Sequence edits in a nanobody against a TonB C-terminal domain-containing protein

The target was a TonB C-terminal domain-containing protein from Bacteria.

Target sequence: MLRHPDIQYFVLLKRVFKTTFDPIGALRAAFTNNQITRGSVETVLGVTLDAKGNLAELFVFKSSGISEYDQETLRTIRASAPFSTPPQKLLDAEGVIRMSWTFTVYL

Starting nanobody sequence: QVQLQESGGGLVQAGGSLRLSCAASGSISSSARLGWYRQAPGKQRELVAVILFGITDYADSVKGRFTISRDNAKNTVYLQMDSLRPEDTAVYYCNARSISDPVDQYWGQGTQVTVSS

Modelled complex:
């Protein structure tokens, strides 16, 4: 099969986020303080990149309920910037790519 | 690469005790989720005990009778099983899993525990 260029871009981003994301400290603190038990912890971020791969917008769309976990997901995005240049076909009429990224951990 | 090997299973009378061991042949992260599972004939594999961040949790059916522990120096996980019942008869499996990457996990081969009445 020919590789789809748009899929490869998101795979690249996911790889960078996976390498950068370090939630263990936040999860240990929350778990030890009885803020969570077994189950999943999930944050959804809104992420906008400009045509050069610079971070243009970042916000929490859905909080996990655990402030330190949310902050680690935000740190991950910021620490991963600047990103690889997006394929031009992914850019919208304003010249940006708007994404939703979900960070989930199962305990 | 990590390999897990269980030992300590066997035949025991009801009310007796066994201690299962799970030795790891490689480095296991101190933040790994370590657990014991069991599978009785004709049943699905079920979680028995888990230790994560030094905090333990148990299936309701074994609470107060089983204890999971970890010896980091020996790279070994234990399951102390007291007040054994015939319904505890199963193959017991050791599991180590990353909480951030669930495909990063390892299973032992299993050890048979048989509890006679």
């Amino acid at each position: 099969m020919l590789r789809h260029p748009d899929i490869q871009y998101f795979v690249l981003l996911k790889r960078v986020f996976k390498t950068t994301f370090d939630p263990i400290g936040a999860l240990r603190a929350a778990f030890t303080n009885n803020q969570i038990t077994r189950g999943s912890v999930e944050t959804v971020l809104g992420v906008t990149l400009d045509a050069k791969g610079n971070l243009a917008e970042l916000f929490v769309f859905k909080s996990s309920g655990i402030s330190e976990y949310d902050q680690e997901t935000l740190r991950t995005i910021r620490a991963s910037a600047p990103f690889s240049t997006p394929p031009q076909k992914l850019l919208d009429a304003e010249g940006v790519i708007r994404m939703s990224w979900t960070f989930t951990v199962y305990l | 690469q990590v390999q897990l090997q269980e030992s300590g299973g066997g035949l025991v009378q009801a009310g007796g005790s066994l201690r299962l061991s799970c030795a790891a042949s490689g480095s296991i992260s101190s933040s790994a989720r370590l657990g014991w599972y069991r599978q009785a004939p004709g049943k699905q594999r079920e979680l028995v005990a888990v230790i994560l961040f030094g905090i333990t949790d148990y299936a309701d059916s074994v609470k107060g009778r089983f204890t999971i522990s970890r010896d980091n120096a020996k790279n070994t996980v234990y399951l102390q099983m007291d007040s054994l019942r015939p319904e505890d008869t199963a193959v017991y499996y050791c599991n180590a899993r990353s909480i951030s990457d669930p495909v990063d996990q390892y299973w032992g081969q299993g050890t048979q525990v048989t509890v006679s009445s």

All structures and all effects on binding described here were computed, and none was measured. Residues are numbered sequentially along each chain, and "the parent sequence" means the best design at that point, beginning with the starting nanobody.

1. For the R33Y/F53Q mutant, predicted affinity for the target fell relative to the parent sequence, which was retained. Arg33, in CDR1, had lain near target Arg38, a residue of like charge. Phe53, in CDR2, had packed against target Ile24, Leu27, Arg28 and Phe31. The mutant could not be placed reliably, so its new contacts are unknown. Replacing an aromatic side chain with polar glutamine in a largely hydrophobic patch may have contributed, but the two edits were not separated.

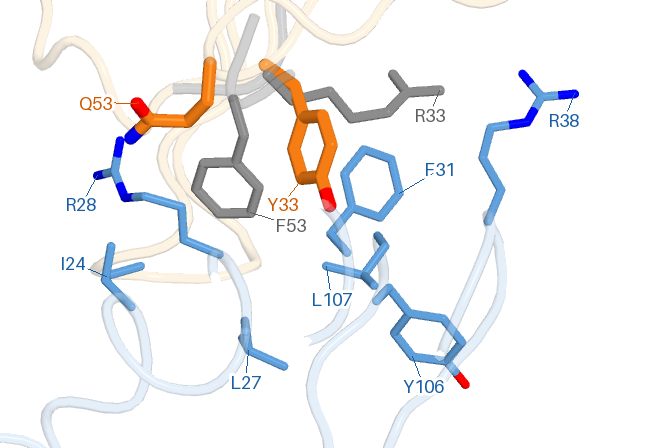
Close-up of F53Q and R33Y, the mutant laid onto the earlier design's pose, with old side chains gray, new ones orange and target residues Ile24, Leu27, Arg28, Phe31, Arg38, Tyr106 and Leu107 blue. In every panel, a dashed line is a polar contact in that particular model; only those that persist from model to model count as bonds in the text.

2. The I55F/R97S mutant was expected to bind the target less avidly than the parent sequence, which stayed in place. Ile55, in CDR2, had packed on target Phe31, while Arg97, in CDR3, had made only light contact with target Tyr106 and Leu107. No dependable model of the mutant interface was obtained, so the contacts do not show which edit mattered.

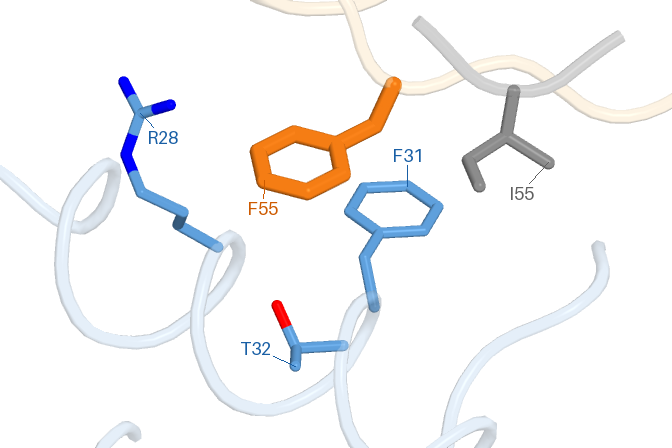
Close-up of I55F with target residues Arg28, Phe31 and Thr32.

3. As a variant of the parent sequence, S100F/V103D was computed to be a stronger binder of the target, and both edits were carried forward. Ser100, in CDR3, had only grazed target Pro23 and Val105; Phe100 packed against both and also against target Phe21. Position 103, also in CDR3, had no steady target contact before or after. The backbone of Phe53 gained a hydrogen bond to target Arg28, while Leu52, Ile99 and Asp101 lost their packing on target Phe31, Ile24 and Lys18, respectively. The larger hydrophobic surface at position 100 may have helped, although V103D was never tested apart from it.

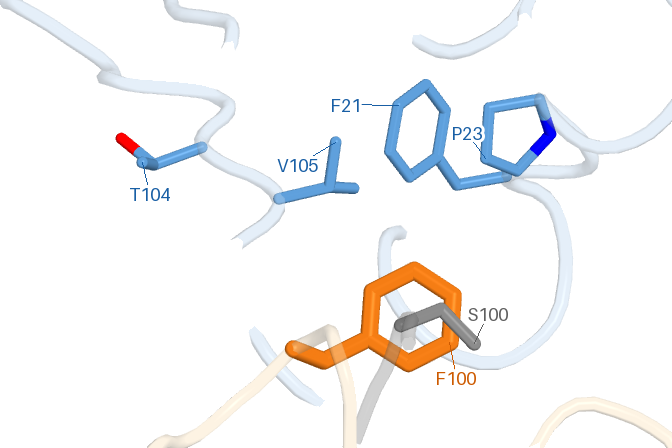
Close-up of S100F with target residues Phe21, Pro23, Thr104 and Val105.

4. For the L52M/G54Q/R97I/F100I mutant, predicted affinity for the target fell far below that of the parent sequence, which was kept. In the parent, the Arg97 side chain had hydrogen-bonded to the backbone of target Tyr106 and Leu107, and Phe100 had packed on target Phe21, Pro23 and Val105. Leu52 and Gly54, both in CDR2, had made only slight contact with target Leu107 and Arg28. The mutant's pose was not trustworthy. Isoleucine at 97 cannot replace the side-chain hydrogen bonds of arginine, which may be part of the cause, but four edits were made at once.

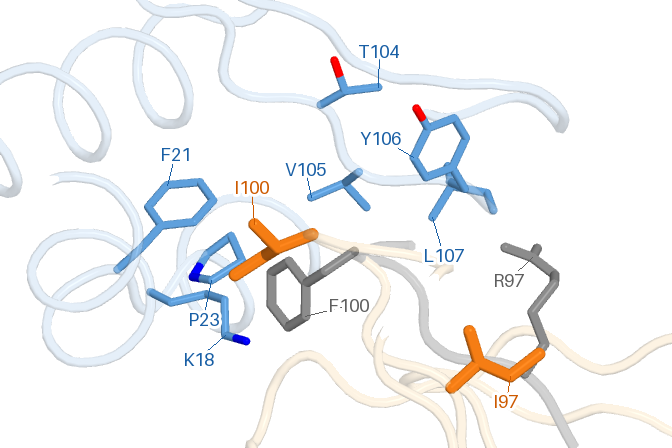
Close-up of F100I and R97I with target residues Lys18, Phe21, Pro23, Thr104, Val105, Tyr106 and Leu107.

5. The S31N/R33Y/G54K/F100Y mutant was expected to bind the target less avidly than the parent sequence, which remained unchanged. Some contacts improved: Asn31 packed on target Ile24, as did Ile99, and Tyr33 kept its packing on target Leu107 while adding a hydrogen bond to target Arg38. Others were lost. Tyr100 kept target Pro23 and Val105 but not Phe21, Lys54 had no steady contact, and Phe53 gave up target Leu27 and its backbone hydrogen bond to target Arg28. These losses may have outweighed the gains, with no single edit identified as the cause.

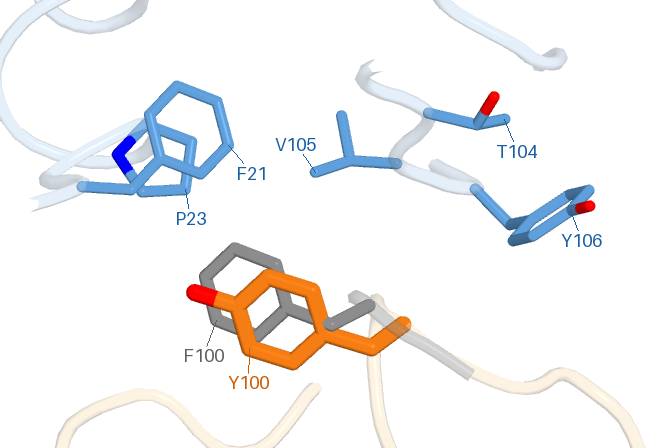
Close-up of F100Y with target residues Phe21, Pro23, Thr104, Val105 and Tyr106.

6. As a variant of the parent sequence, R33Y/F53W/D57Q/I99V was computed to be a much weaker binder of the target, and none of its edits was kept. Asp57, in CDR2, had formed a salt bridge with target Arg38; Gln57 only brushed target Phe31. Trp53 still packed on target Ile24 and Leu27, but the backbone hydrogen bond to target Arg28 was gone. Tyr33 and Val99 preserved the contacts of the residues they replaced. Loss of the charge pair at position 57 is a plausible contributor, since glutamine is uncharged.

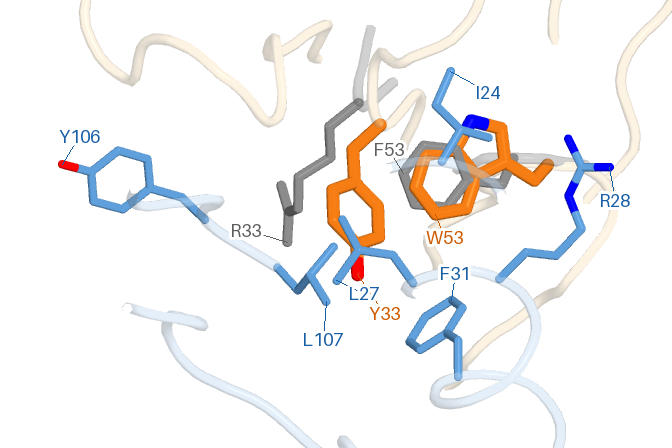
Close-up of F53W and R33Y with target residues Ile24, Leu27, Arg28, Phe31, Tyr106 and Leu107.

7. For the F53I mutant, predicted affinity for the target rose relative to the parent sequence, and the edit was carried forward. Phe53 had packed on target Ile24 and Leu27, with a backbone hydrogen bond to target Arg28. Ile53 kept all of these and also packed on target Arg28 and Phe31. As this was a single edit, the modelled gain belongs to it alone. A smaller aliphatic side chain appeared to suit this patch better than the aromatic ring.

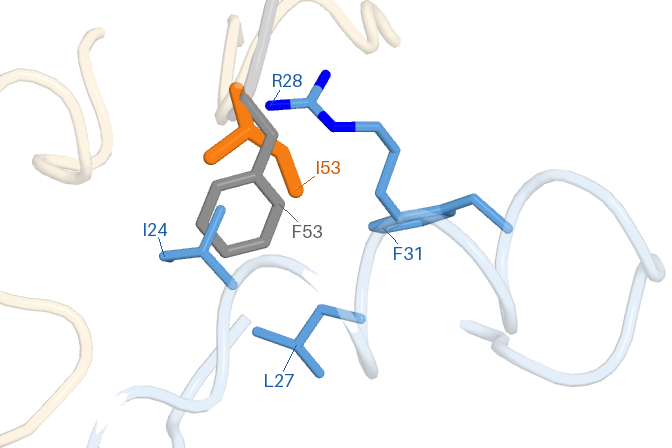
Close-up of F53I with target residues Ile24, Leu27, Arg28 and Phe31.

8. The I28L/I53A/I55L/F100L mutant was expected to bind the target about as well as the parent sequence, which was left as it was. The binder shifted on the target. Ala53 lost target Leu27 and Phe31, and Leu100 kept only target Phe21 of its three partners. In return, Leu55 packed on target Phe31, Thr32 and Ile36, Arg33 packed on target Leu107, the Thr56 backbone hydrogen-bonded to that of target Asn34, and Asp101 formed a salt bridge with target Lys18. Residue 28, in CDR1, had no steady contact in either sequence. Gains and losses may simply have balanced.

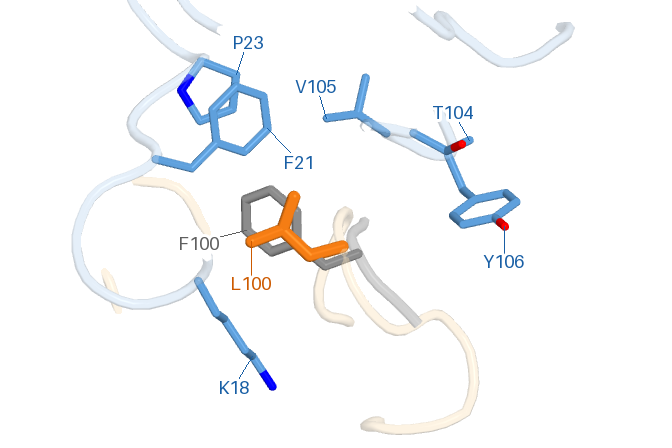
Close-up of F100L with target residues Lys18, Phe21, Pro23, Thr104, Val105 and Tyr106.

9. As a variant of the parent sequence, I99Y/F100K was computed to be a far weaker binder of the target, and the parent was retained. Ile99, in CDR3, had packed on target Val105 and shared a backbone-to-backbone hydrogen bond with target Tyr106. Phe100 had packed on target Phe21, Pro23 and Val105. The mutant's own contacts could not be modelled with confidence. A charged lysine is poorly matched to the hydrophobic surroundings of position 100, which may explain part of the loss.

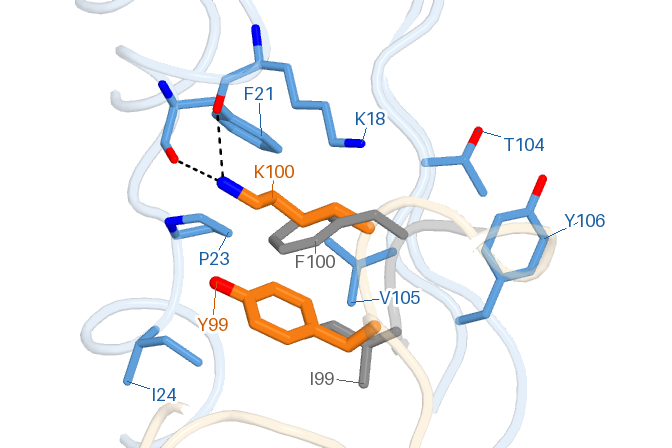
Close-up of I99Y and F100K with target residues Lys18, Phe21, Pro23, Ile24, Thr104, Val105 and Tyr106.

10. For the S31N/R33H mutant, predicted affinity for the target dropped far below that of the parent sequence, which was kept. Both edits lay in CDR1. Asn31 packed on target Ile24 just as Ser31 had, and His33 packed on target Leu107 where Arg33 had made only light contact. The modelled contacts were therefore at least as extensive as before, and they do not explain the result.

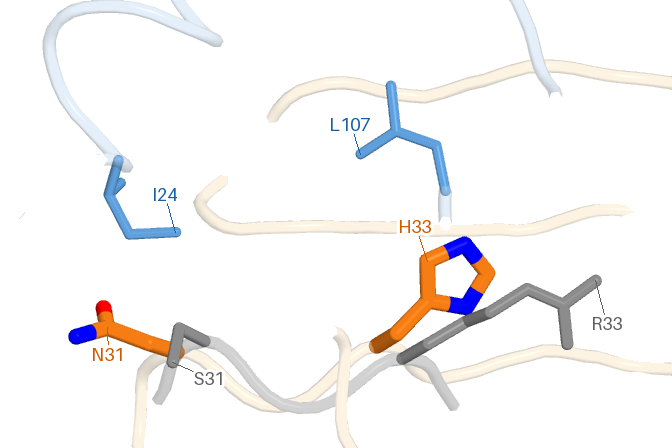
Close-up of S31N and R33H with target residues Ile24 and Leu107.

11. The L52I/I53Y/I99F/D103V mutant was expected to bind the target far less avidly than the parent sequence, which stood. Ile53 had packed on target Ile24, Leu27, Arg28 and Phe31, and Ile99 on target Val105. Leu52 had touched target Leu107 lightly, and Asp103 had no steady partner. No reliable pose was available for the mutant. Aromatic rings replaced isoleucine at both 53 and 99, and their bulk may have been hard to accommodate, though the edits cannot be told apart.

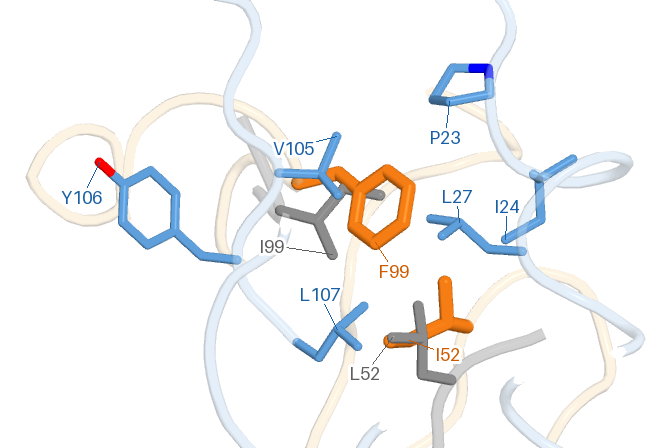
Close-up of I99F and L52I with target residues Pro23, Ile24, Leu27, Val105, Tyr106 and Leu107.

12. As a variant of the parent sequence, R97E was computed to be a far weaker binder of the target, and the edit was dropped. The Arg97 side chain had hydrogen-bonded to the backbone of target Tyr106 and Leu107. Glu97 lost those bonds and instead formed a salt bridge with target Arg38, whose existing salt bridge with Asp57 disappeared. The edit thus seems to have exchanged one charge pair for another while giving up the backbone hydrogen bonds. With only one residue changed, the modelled loss can be assigned to position 97.

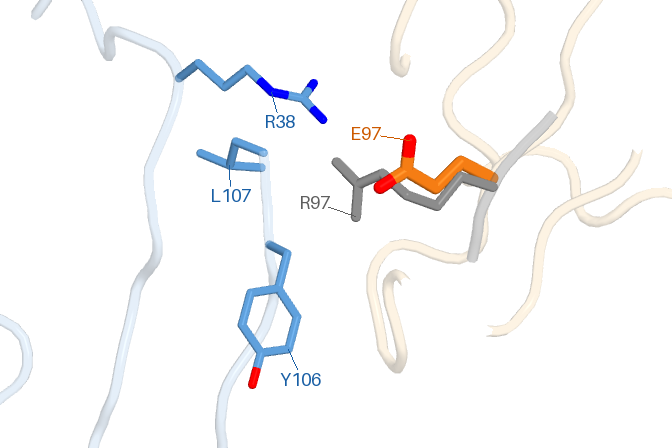
Close-up of R97E with target residues Arg38, Tyr106 and Leu107.

13. For the I55F/P102S mutant, predicted affinity for the target fell far below that of the parent sequence, which was retained. Phe55 packed on target Phe31, as Ile55 had. Pro102, in CDR3, had packed on target Tyr106, whereas Ser102 scarcely reached it. Arg33 gained packing on target Leu107. The smaller, polar serine may have covered target Tyr106 less well, but the size of the drop exceeds what these contacts readily explain.

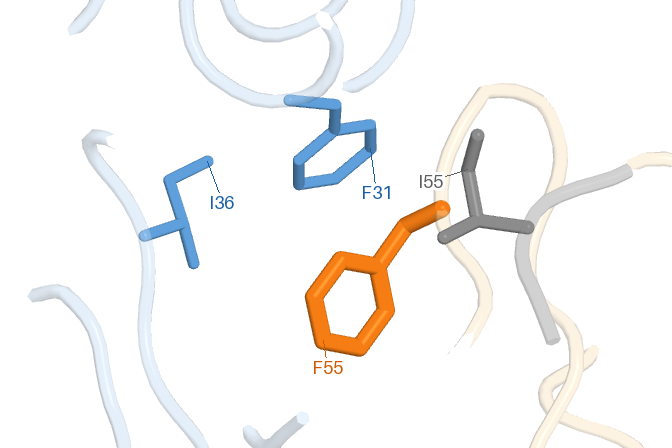
Close-up of I55F with target residues Phe31 and Ile36.

14. The S31I/R33Y mutant was expected to bind the target less avidly than the parent sequence, which was not replaced. Ser31 had packed on target Ile24, but Ile31 had no steady contact. Tyr33 packed on target Leu107, an improvement on the light touch of Arg33. Elsewhere, Arg97 lost its hydrogen bond to the backbone of target Leu107. That loss may have mattered, although neither edit can be blamed separately.

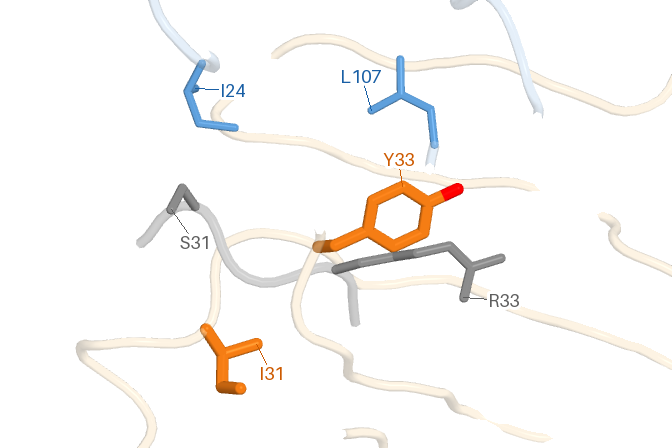
Close-up of R33Y and S31I with target residues Ile24 and Leu107.

15. As a variant of the parent sequence, L52I/I55V was computed to be an about equally effective binder of the target, and the parent was left unchanged. Ile52 packed on target Leu107, which Leu52 had only touched, and Val55 kept the packing of Ile55 on target Phe31. All four side chains are aliphatic, so the hydrophobic character of this part of CDR2 was preserved, in keeping with the level result.

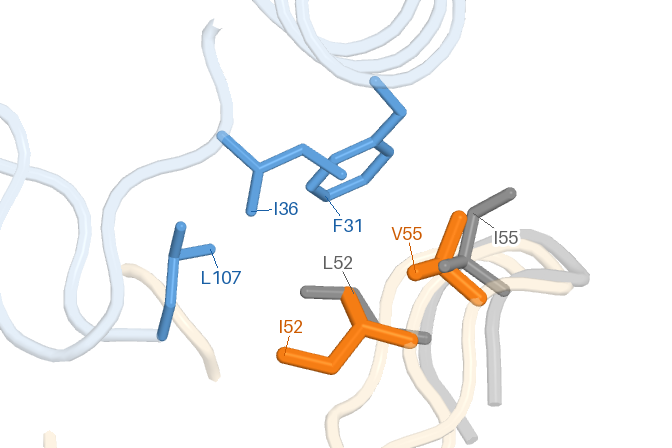
Close-up of I55V and L52I with target residues Phe31, Ile36 and Leu107.

16. For the S30D/S31N/A32Y/I55L mutant, predicted affinity for the target rose relative to the parent sequence, and all four edits were carried forward. Leu55 packed on target Arg28, Phe31, Asn34 and Ile36, where Ile55 had reached only Phe31. Leu47, in the framework, gained packing on target Arg38, Leu52 on target Ile36, and the Thr56 backbone hydrogen-bonded to that of target Asn34. In CDR1, Asp30 and Asn31 made only light contact with target Ile24, and Tyr32 made none that was steady. The broader hydrophobic contact at 55 may have contributed, but the CDR1 edits were not tested separately.

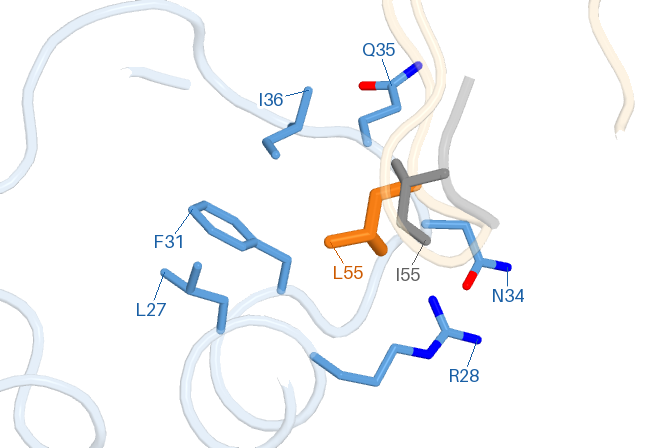
Close-up of I55L with target residues Leu27, Arg28, Phe31, Asn34, Gln35 and Ile36.

17. The N31S/I53W/G54Y/L55Y mutant was expected to bind the target less avidly than the parent sequence, which was kept. Trp53 packed on target Leu27 and Phe31 as well as Ile24 and Arg28, and Asp30 formed a salt bridge with target Arg28. Tyr55, however, retained only target Phe31, Tyr54 had no steady contact, and Thr56 lost its backbone hydrogen bonds with target Asn34 and Ile36. The loss of contacts around positions 55 and 56 may have outweighed the gains at 53.

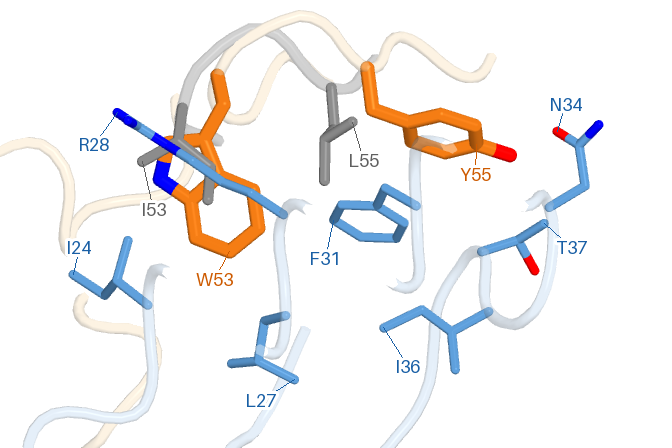
Close-up of L55Y and I53W with target residues Ile24, Leu27, Arg28, Phe31, Asn34, Ile36 and Thr37.

18. As a variant of the parent sequence, L52I/P102N was computed to be a weaker binder of the target, and neither edit was adopted. Ile52 kept the packing of Leu52 on target Ile36 and added target Ile24, while Asn102 still packed on target Tyr106, as Pro102 had. The listed contacts were thus maintained or slightly extended, and they leave the weaker prediction unexplained.

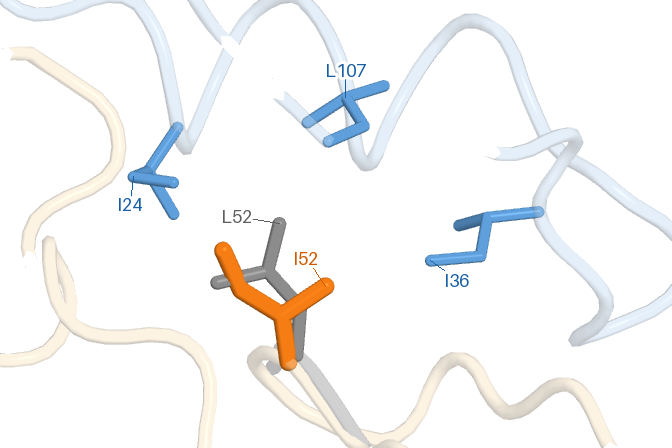
Close-up of L52I with target residues Ile24, Ile36 and Leu107.

19. For the R97W/P102Q mutant, predicted affinity for the target fell far below that of the parent sequence, which was retained. Arg97 had packed on target Tyr106 and hydrogen-bonded to its backbone; Trp97 had no steady contact. Gln102 only skimmed target Tyr106, on which Pro102 had packed. The binder moved, gaining contacts from Asp30 to target Arg28 and from Asn31 to target Asp22 and Pro23, but losing those of Leu47 with target Arg38, Leu52 with Ile36 and Ile53 with Arg28. Loss of the arginine's hydrogen bond may have contributed.

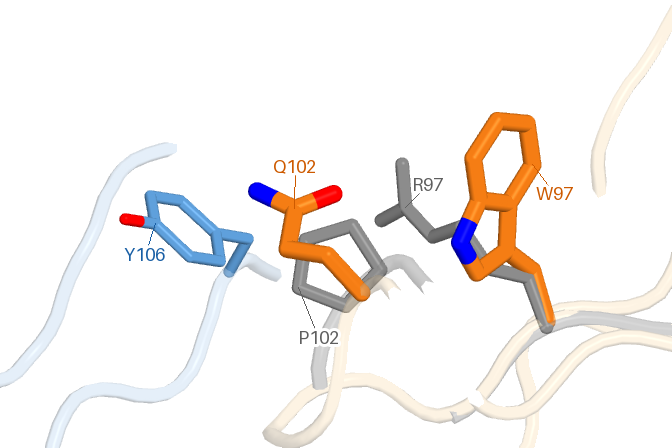
Close-up of R97W and P102Q, the old binder laid onto the new pose, with target residue Tyr106.

The last parent sequence was therefore the best design overall, with S30D, S31N, A32Y, F53I, I55L, S100F and V103D relative to the start. Its predicted affinity was far above that of the starting nanobody.

Final nanobody sequence: QVQLQESGGGLVQAGGSLRLSCAASGSISDNYRLGWYRQAPGKQRELVAVILIGLTDYADSVKGRFTISRDNAKNTVYLQMDSLRPEDTAVYYCNARSIFDPDDQYWGQGTQVTVSS

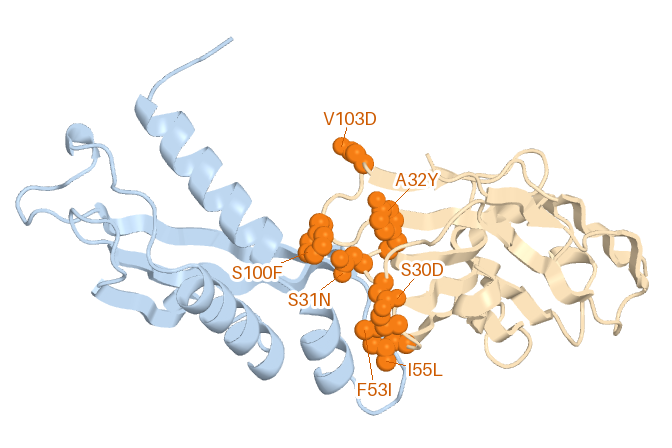
The whole final complex, target pale blue and binder pale orange, with the side chains that differ from the start shown as orange spheres.

Taken together, the predictions favored a binder that offers this target aliphatic side chains from CDR2 and a mixed surface from CDR3. At position 53, isoleucine was preferred to phenylalanine in a direct comparison, and the mutants carrying glutamine, tryptophan or tyrosine there all fared worse. At 55, leucine belonged to the best design and valine was tolerated, whereas mutants with phenylalanine or tyrosine lost ground. Position 52 is best kept as leucine: isoleucine appeared in one level result and two poorer ones, always in company. Asp57 is worth keeping for its salt bridge with target Arg38, although its replacement was tried only once, among other edits.

In CDR3, Arg97 had the clearest support. Its side chain bonded to the target backbone at Tyr106, and every replacement accompanied a loss, with R97E showing this alone. Phenylalanine was favored at 100, against target Phe21, Pro23 and Val105; leucine appeared in a level mutant, while the mutants with isoleucine, tyrosine or lysine were weaker. Ile99 and Pro102 are also best left alone, as every mutant that changed either was weaker, though neither was tested singly.

The predictions advise against a charged residue at 100, an acid at 97 and large aromatic rings at 53 or 55. Changes to Arg33 and Gly54 also never accompanied a gain, but the contacts do not show why. The value of Asp30, Asn31, Tyr32 and Asp103 remains unsettled, because each entered alongside other edits and made little or no steady contact with the target.